A minibinder for 6-carboxy-5,6,7,8-tetrahydropterin synthase

An exposed β-strand poses a twofold chemical problem: a binder has to replace water as the hydrogen-bonding partner of its backbone while accommodating the side chains that project from either face. In this target, 6-carboxy-5,6,7,8-tetrahydropterin synthase from Myxococcia, those side chains were a mixture of hydrophobic groups, small hydroxyl-bearing residues and positively charged arginines.

Target sequence: MESWCRWGRYGRSTGGEEFPGVFSMLRVTRSIHFSTSLRYWLGDLSEQENRKRFGQDADRHGHNYRLEITVQGEPDALTGMVINLAQIKEVAEREIMGRFDHKDLNHDTEYFVTIPPTPENFASLIFRLLDEALPEGLLNRVRLHQSSDLYVDVIRPDS

Starting minibinder, 64 residues: MSLWDRIFETVVKKLKEDKVSEKVFVFPDFTVNISYDPDEGLVTILIEDKNGEFLKIELIKKKN

All structures and effects on binding described here came from computational prediction, not from laboratory measurement.

In the starting design, the binder's fourth strand ran antiparallel to the target strand. Binder Phe54, Lys56, Glu58 and Ile60 made backbone hydrogen bonds with target Ser31, Thr29, Arg27 and the Ser24–Met25 pair, respectively. Binder Glu53 met target His33 at one end, and binder Lys62 paired with target Val22 at the other. Each candidate was made from, and compared with, the best design so far, called the parent.

Candidate 1. Aspartate in place of Phe54 and histidine in place of Lys56, both in the binder's pairing strand, were predicted to weaken binding greatly. The phenyl ring had rested against target Thr29, Ser31 and Glu68. Aspartate made only a hydrogen bond to Ser31, and its charge probably suited the neighborhood of Glu68 poorly. Histidine kept the backbone bond to Thr29 without the packing, and the binder shifted, taking its Glu53 away from target His33. Neither substitution was kept.

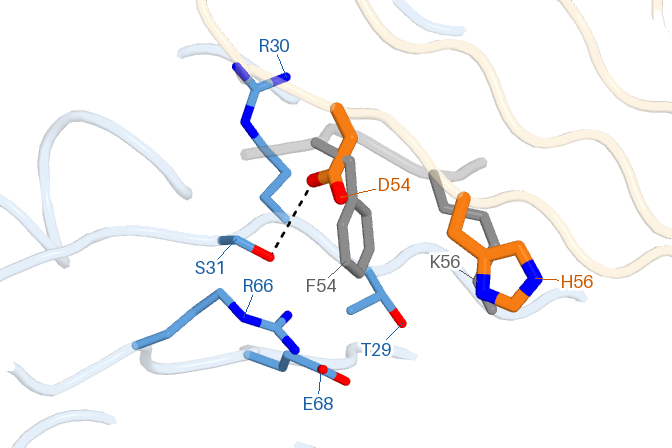
Aspartate in place of Phe54 and histidine in place of Lys56, with old side chains gray, new ones orange, and target residues, including Thr29, Ser31 and Glu68, blue. These views use one predicted model apiece and draw its polar contacts as dashes; the discussion ignores those that don't recur across predictions.

Candidate 2. As a result of histidine in place of Leu55 and threonine in place of Ile60, predicted affinity fell sharply. Histidine preserved leucine's contacts with target Arg30 and Leu85 and added a hydrogen bond to Arg30. The smaller threonine lost the packing against target Met25 and the bonds to Ser24, while binder Glu58 lost its salt bridge to target Arg27. Either substitution could have been responsible, and both were dropped.

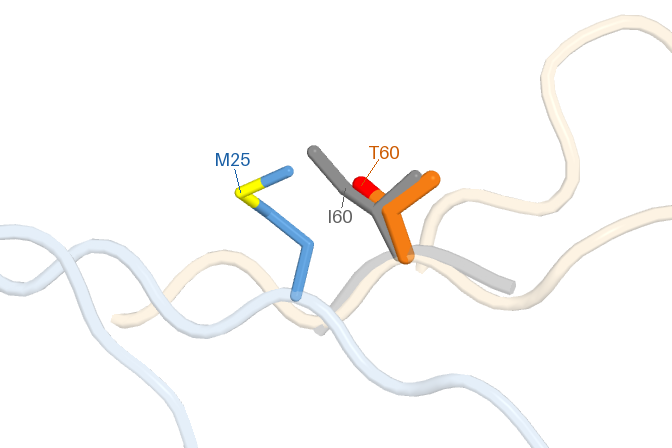
Threonine in place of Ile60 beside target Met25, with the parent overlaid on the new pose.

Candidate 3. The modelled effect on affinity of leucine in place of Phe54 and threonine in place of Ile57 was severely detrimental. No reliable pose emerged, and the parent stood. Leucine removed the flat ring lying over target Thr29, Ser31 and Glu68, and threonine added polarity where isoleucine had grazed target Leu26, Arg27 and Val28. Loss of nonpolar surface was a plausible cause.

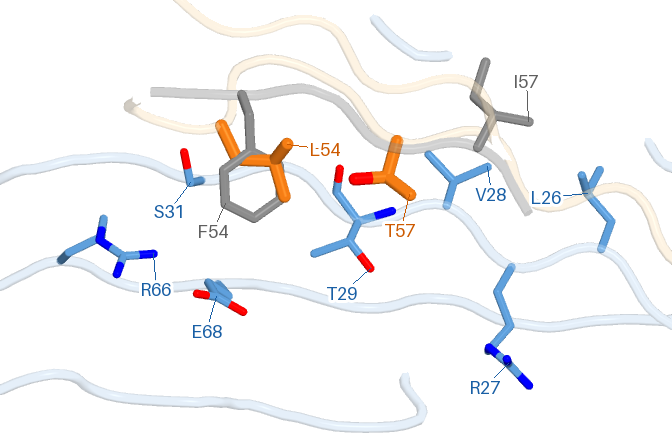
Leucine in place of Phe54 and threonine in place of Ile57, laid onto the parent's pose near target Val28, Thr29, Ser31 and Glu68.

Candidate 4. Serine in place of Tyr36, with tyrosine in place of Ile60, was computed to be about neutral for binding. Position 36, in the binder's second strand, had no lasting target contact either way. Tyr60 lay against target Met25 and Arg27 and hydrogen-bonded to the latter, but lost the bonds to Ser24. Binder Glu58's salt bridge also disappeared, so gains and losses may have cancelled. The parent was retained.

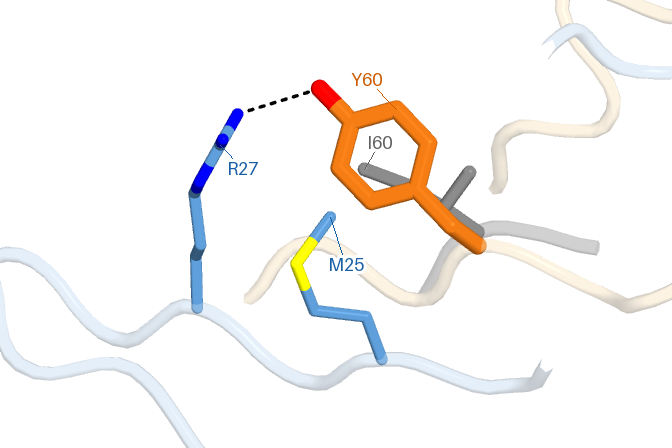
Tyrosine in place of Ile60 beside target Met25 and Arg27, with the parent overlaid on the new pose.

Candidate 5. Tyrosine in place of Phe54 and proline in place of Glu58 in the binder were expected to weaken binding severely. The complex could not be modelled with confidence, and both were discarded. Proline lacks the amide hydrogen used in strand pairing and the charge that glutamate had offered target Arg27. That made it the likelier cause, although tyrosine was not tested alone.

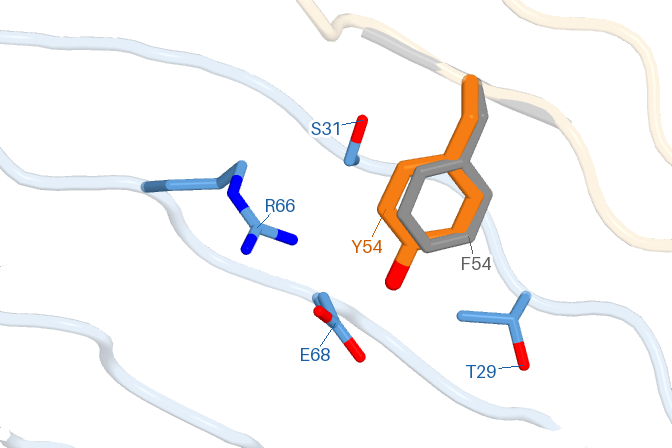
Tyrosine in place of Phe54, laid onto the parent's pose near target Thr29, Ser31, Arg66 and Glu68.

Candidate 6. With arginine in place of Glu58 and aspartate in place of Lys62, computed affinity dropped steeply. The binder's placement became uncertain, and the parent stayed. Reversing the charge at position 58 probably turned attraction to target Arg27 into repulsion. Lys62, in the loop after the strand, had held target Val22 through its backbone, which aspartate could in principle also do.

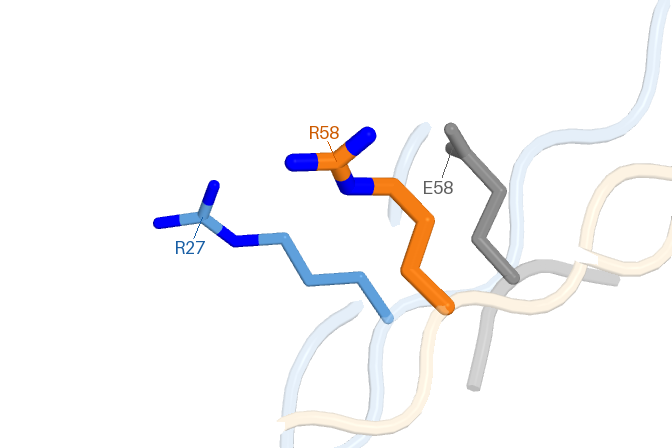
Arginine in place of Glu58, shown with target Arg27.

Candidate 7. From asparagine in place of Pro38 and methionine in place of Ile60, little effect on affinity was expected. Binder loop position 38 made no sustained contact before or after. Methionine, hydrophobic like isoleucine, maintained the packing and backbone pairing with target Met25, which apparently sufficed without the bonds to Ser24. Neither was carried forward.

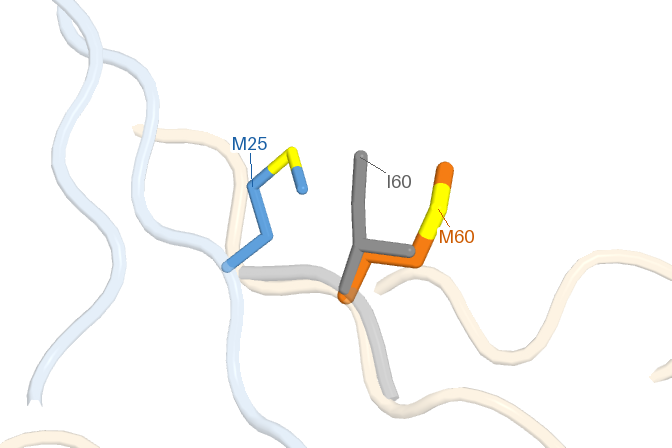
Methionine in place of Ile60 beside target Met25, with the parent overlaid on the new pose.

Candidate 8. Glutamate in place of Tyr36, with serine in place of Lys62, was roughly neutral for predicted binding. Position 36 again stayed out of the interface. Ser62 only brushed target Val22, so the backbone bond that lysine had made there appeared dispensable. The parent was unchanged.

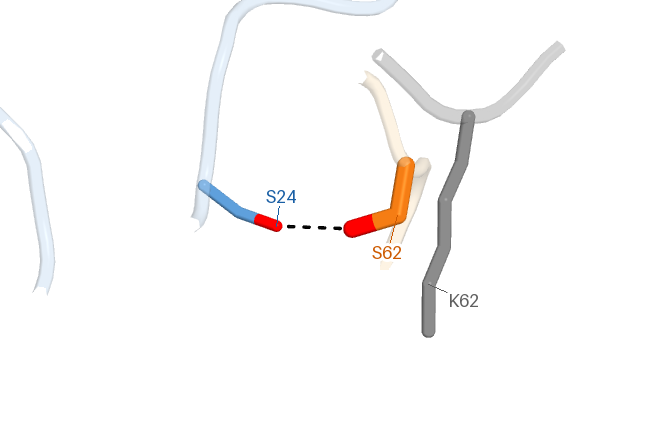
Serine in place of Lys62 near target Ser24, with the parent overlaid on the new pose.

Candidate 9. Proline in place of Met1 and methionine in place of Lys14 in the binder left modelled binding much as it was. The pose moved, but neither position, one at the amino terminus and one in the first helix, engaged the target consistently in either design. The pair was not adopted.

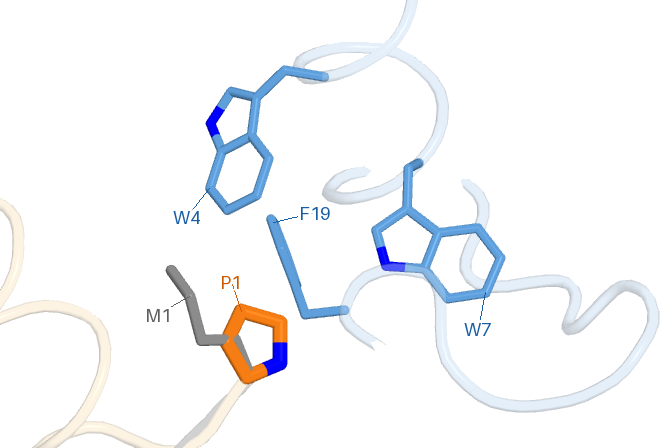
Proline in place of Met1, with target Trp4, Trp7 and Phe19 and the parent overlaid on the new pose.

Candidate 10. As a result of aspartate in place of Leu55 and alanine in place of Glu58, predicted affinity decreased greatly. There was no dependable pose to inspect. Aspartate might have complemented target Arg30, but was a poor chemical match for target Leu85, leucine's other partner. Alanine could not reproduce glutamate's reach or charge at target Arg27. Their shares of the loss were unresolved, and both were dropped.

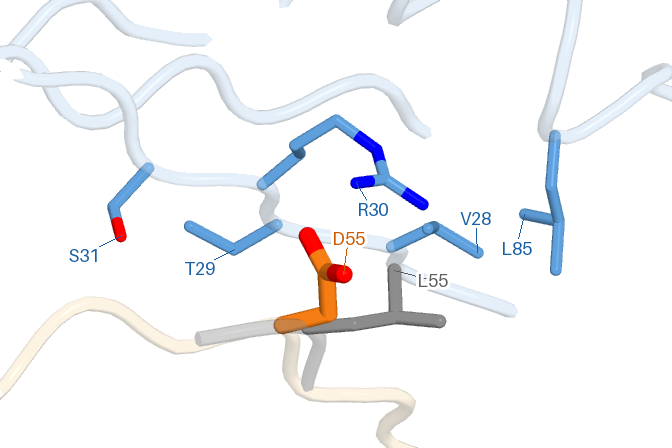
Aspartate in place of Leu55, laid onto the parent's pose near target Val28, Arg30 and Leu85.

Candidate 11. For glutamate in place of Ile60 and glutamine in place of Asn64, the expected effect on affinity was negligible. Glutamate gave up the packing against target Met25 but retained the backbone bonds to Ser24 and Met25, suggesting that a hydrophobic side chain was optional here. The binder's last residue only skimmed the target near Pro20 in both forms. The parent remained.

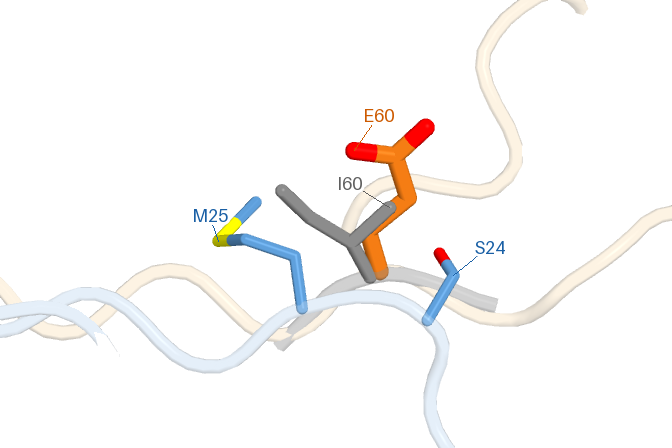
Glutamate in place of Ile60 beside target Ser24 and Met25, with the parent overlaid on the new pose.

Candidate 12. Isoleucine in place of Lys56, with tyrosine in place of Ile57, was predicted to be unfavorable for binding. Tyrosine made fuller contact with target Val28, but binder positions 54 and 56 both stopped packing against target Thr29, and binder Glu53 lost its hydrogen bonds to target His33. The local gain seemed to be outweighed by loosening along the strand, and neither substitution was kept.

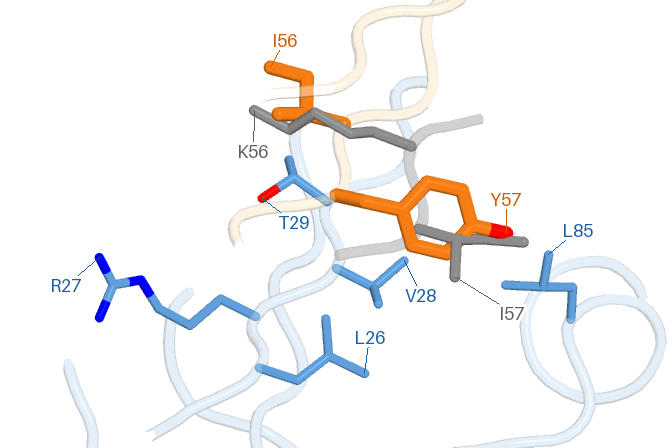
Isoleucine in place of Lys56 and tyrosine in place of Ile57, with target Leu26 through Thr29 and Leu85.

Candidate 13. Tryptophan in place of Glu58 and threonine in place of Lys61 in the binder greatly weakened computed binding. No trustworthy arrangement was found, and the parent stood. Tryptophan put a bulky neutral ring where an acid had faced target Arg27, while threonine shortened a side chain that had reached target Gly21 and Phe23. The loss resembled earlier ones involving Glu58, though threonine may have contributed.

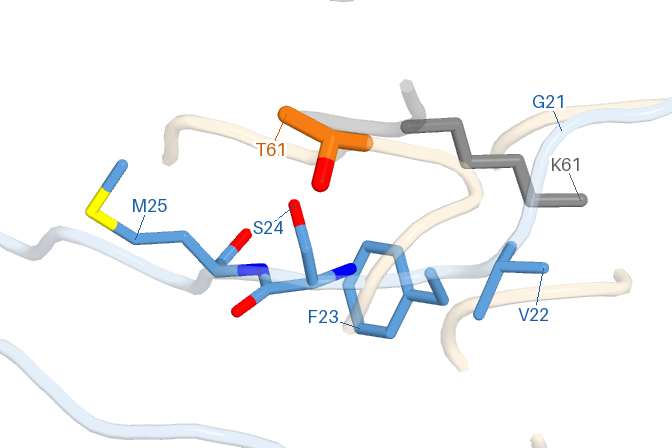
Threonine in place of Lys61, laid onto the parent's pose near target Gly21 through Met25.

Candidate 14. With valine in place of Ile34 and leucine in place of Lys61, predicted affinity increased. Where lysine had touched target Gly21 and Phe23, leucine settled against Phe19 and Val22, plausibly a better match for this hydrophobic target loop. The pose shifted, and binder Leu55 left target Leu85. Val34, in the binder's second strand, had no persistent target contact but could have acted indirectly. This candidate became the parent.

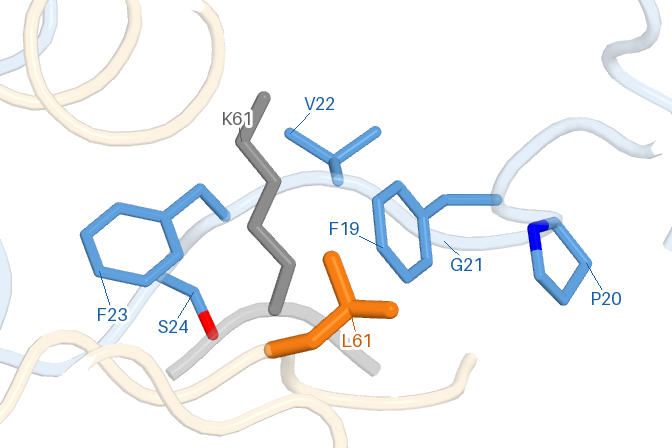
Leucine in place of Lys61, with target Phe19 through Ser24.

Candidate 15. The modelled effect on affinity of tryptophan in place of Phe54 and arginine in place of Leu61 was close to none. Tryptophan covered target Thr29, Ser31 and Glu68 as phenylalanine had, consistent with a preference for an aromatic face. Arginine made only glancing contact with the target loop, which cautioned against treating leucine's packing as essential. The parent was kept.

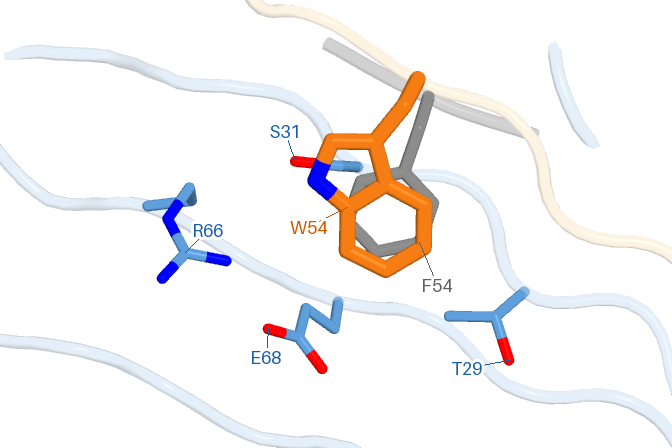
Tryptophan in place of Phe54, with target Thr29, Ser31, Arg66 and Glu68.

Candidate 16. Tyrosine in place of Phe8, with lysine in place of Phe30, was computed to be favorable for binding. These substitutions made the binder's first helix and second strand more polar, and the pose changed. Neither position had stable target contacts before or after, so the contacts did not explain the gain. Both passed into the new parent.

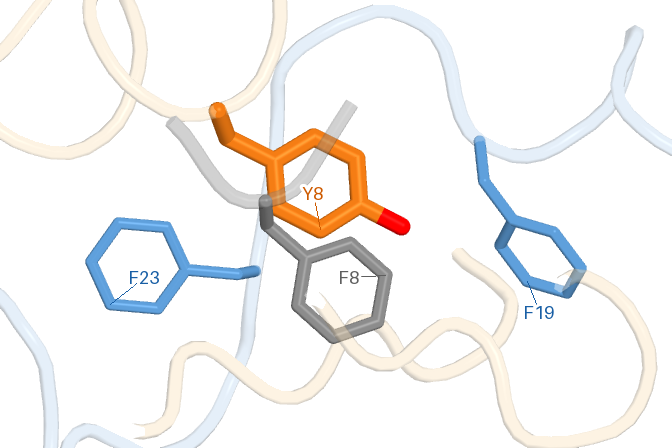
Tyrosine in place of Phe8, with target Phe19 and Phe23.

Candidate 17. Glutamine in place of Phe54 and tryptophan in place of Asn64 in the binder were predicted to make binding far weaker. Glutamine kept the backbone pairing with target Ser31 but none of the ring's packing, and binder Glu53 left target His33 for a salt bridge with target Lys89. Terminal position 64 had no regular contact in either design, so the missing phenyl ring was the likelier cause. Both were discarded.

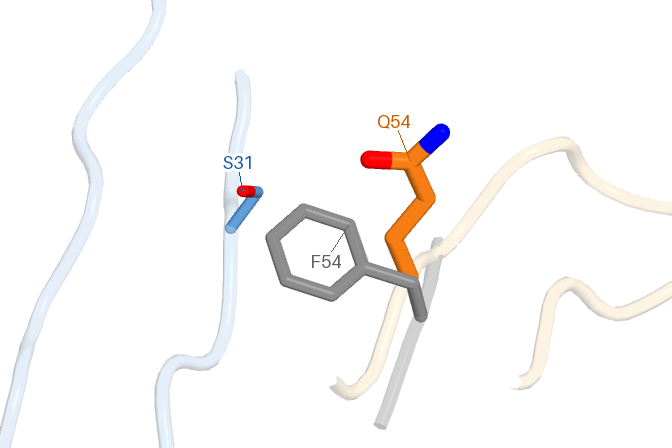
Glutamine in place of Phe54 beside target Ser31, with the parent overlaid on the new pose.

Candidate 18. As a result of leucine in place of Glu9 and phenylalanine in place of Ile60, expected affinity rose. Unlike glutamate, Leu9 lay against target Val22. Its helix neighbors Asp5 and Tyr8 joined it there, and binder Arg6 reached target Tyr10. Phe60 kept isoleucine's hold on target Met25, extended onto Arg27 and restored the bonds to Ser24 that the parent had lacked. Added nonpolar contact at either site could have explained the gain, and both were kept.

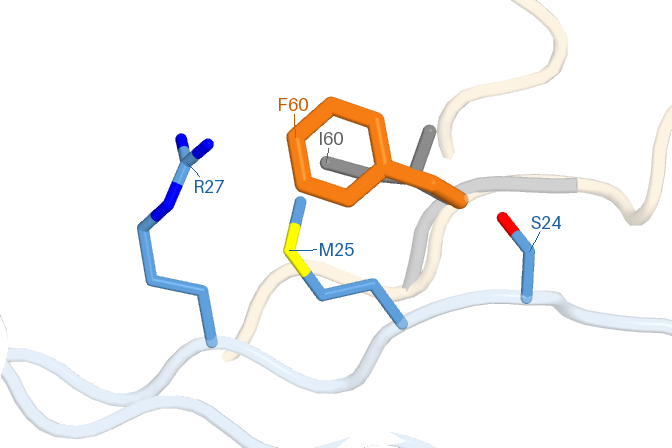
Phenylalanine in place of Ile60 beside target Ser24, Met25 and Arg27, with the parent overlaid on the new pose.

Candidate 18 was the best design overall, with a confidently modelled interface and far better predicted binding than the start. It differed by Tyr8, Leu9, Lys30, Val34, Phe60 and Leu61.

Final sequence: MSLWDRIYLTVVKKLKEDKVSEKVFVFPDKTVNVSYDPDEGLVTILIEDKNGEFLKIELFLKKN

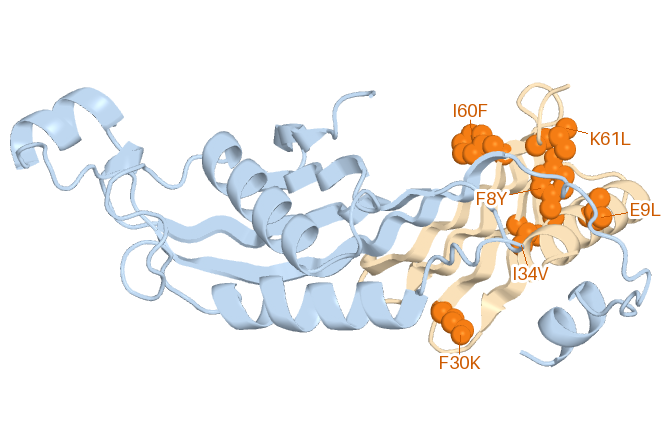
The whole final complex, with the target pale blue, the binder pale orange and side chains that differ from the start as orange spheres.

For this target, the predictions favored a binder strand, positions 53 to 61, paired along target Ser24 to His33. They preferred phenylalanine or tryptophan at 54, glutamate at 58 opposite target Arg27, and the original Leu55, Lys56 and Ile57 between them. Position 60 accepted varied side chains, with phenylalanine in the best design. Leucines at 9 and 61, near target Val22, each accompanied a gain. In the final model, binder Trp4 and Leu59 also covered target Phe23 and Leu26, while binder residues including Phe25 and Val34 offered nonpolar surface to target Trp4 and Trp7.

The predictions disfavored nonaromatic residues at 54, polar ones at 55, and every replacement tried for Glu58, although its salt bridge was once lost at no net cost. Because substitutions always came in pairs, these preferences remained inferences, best supported at positions 54 and 58.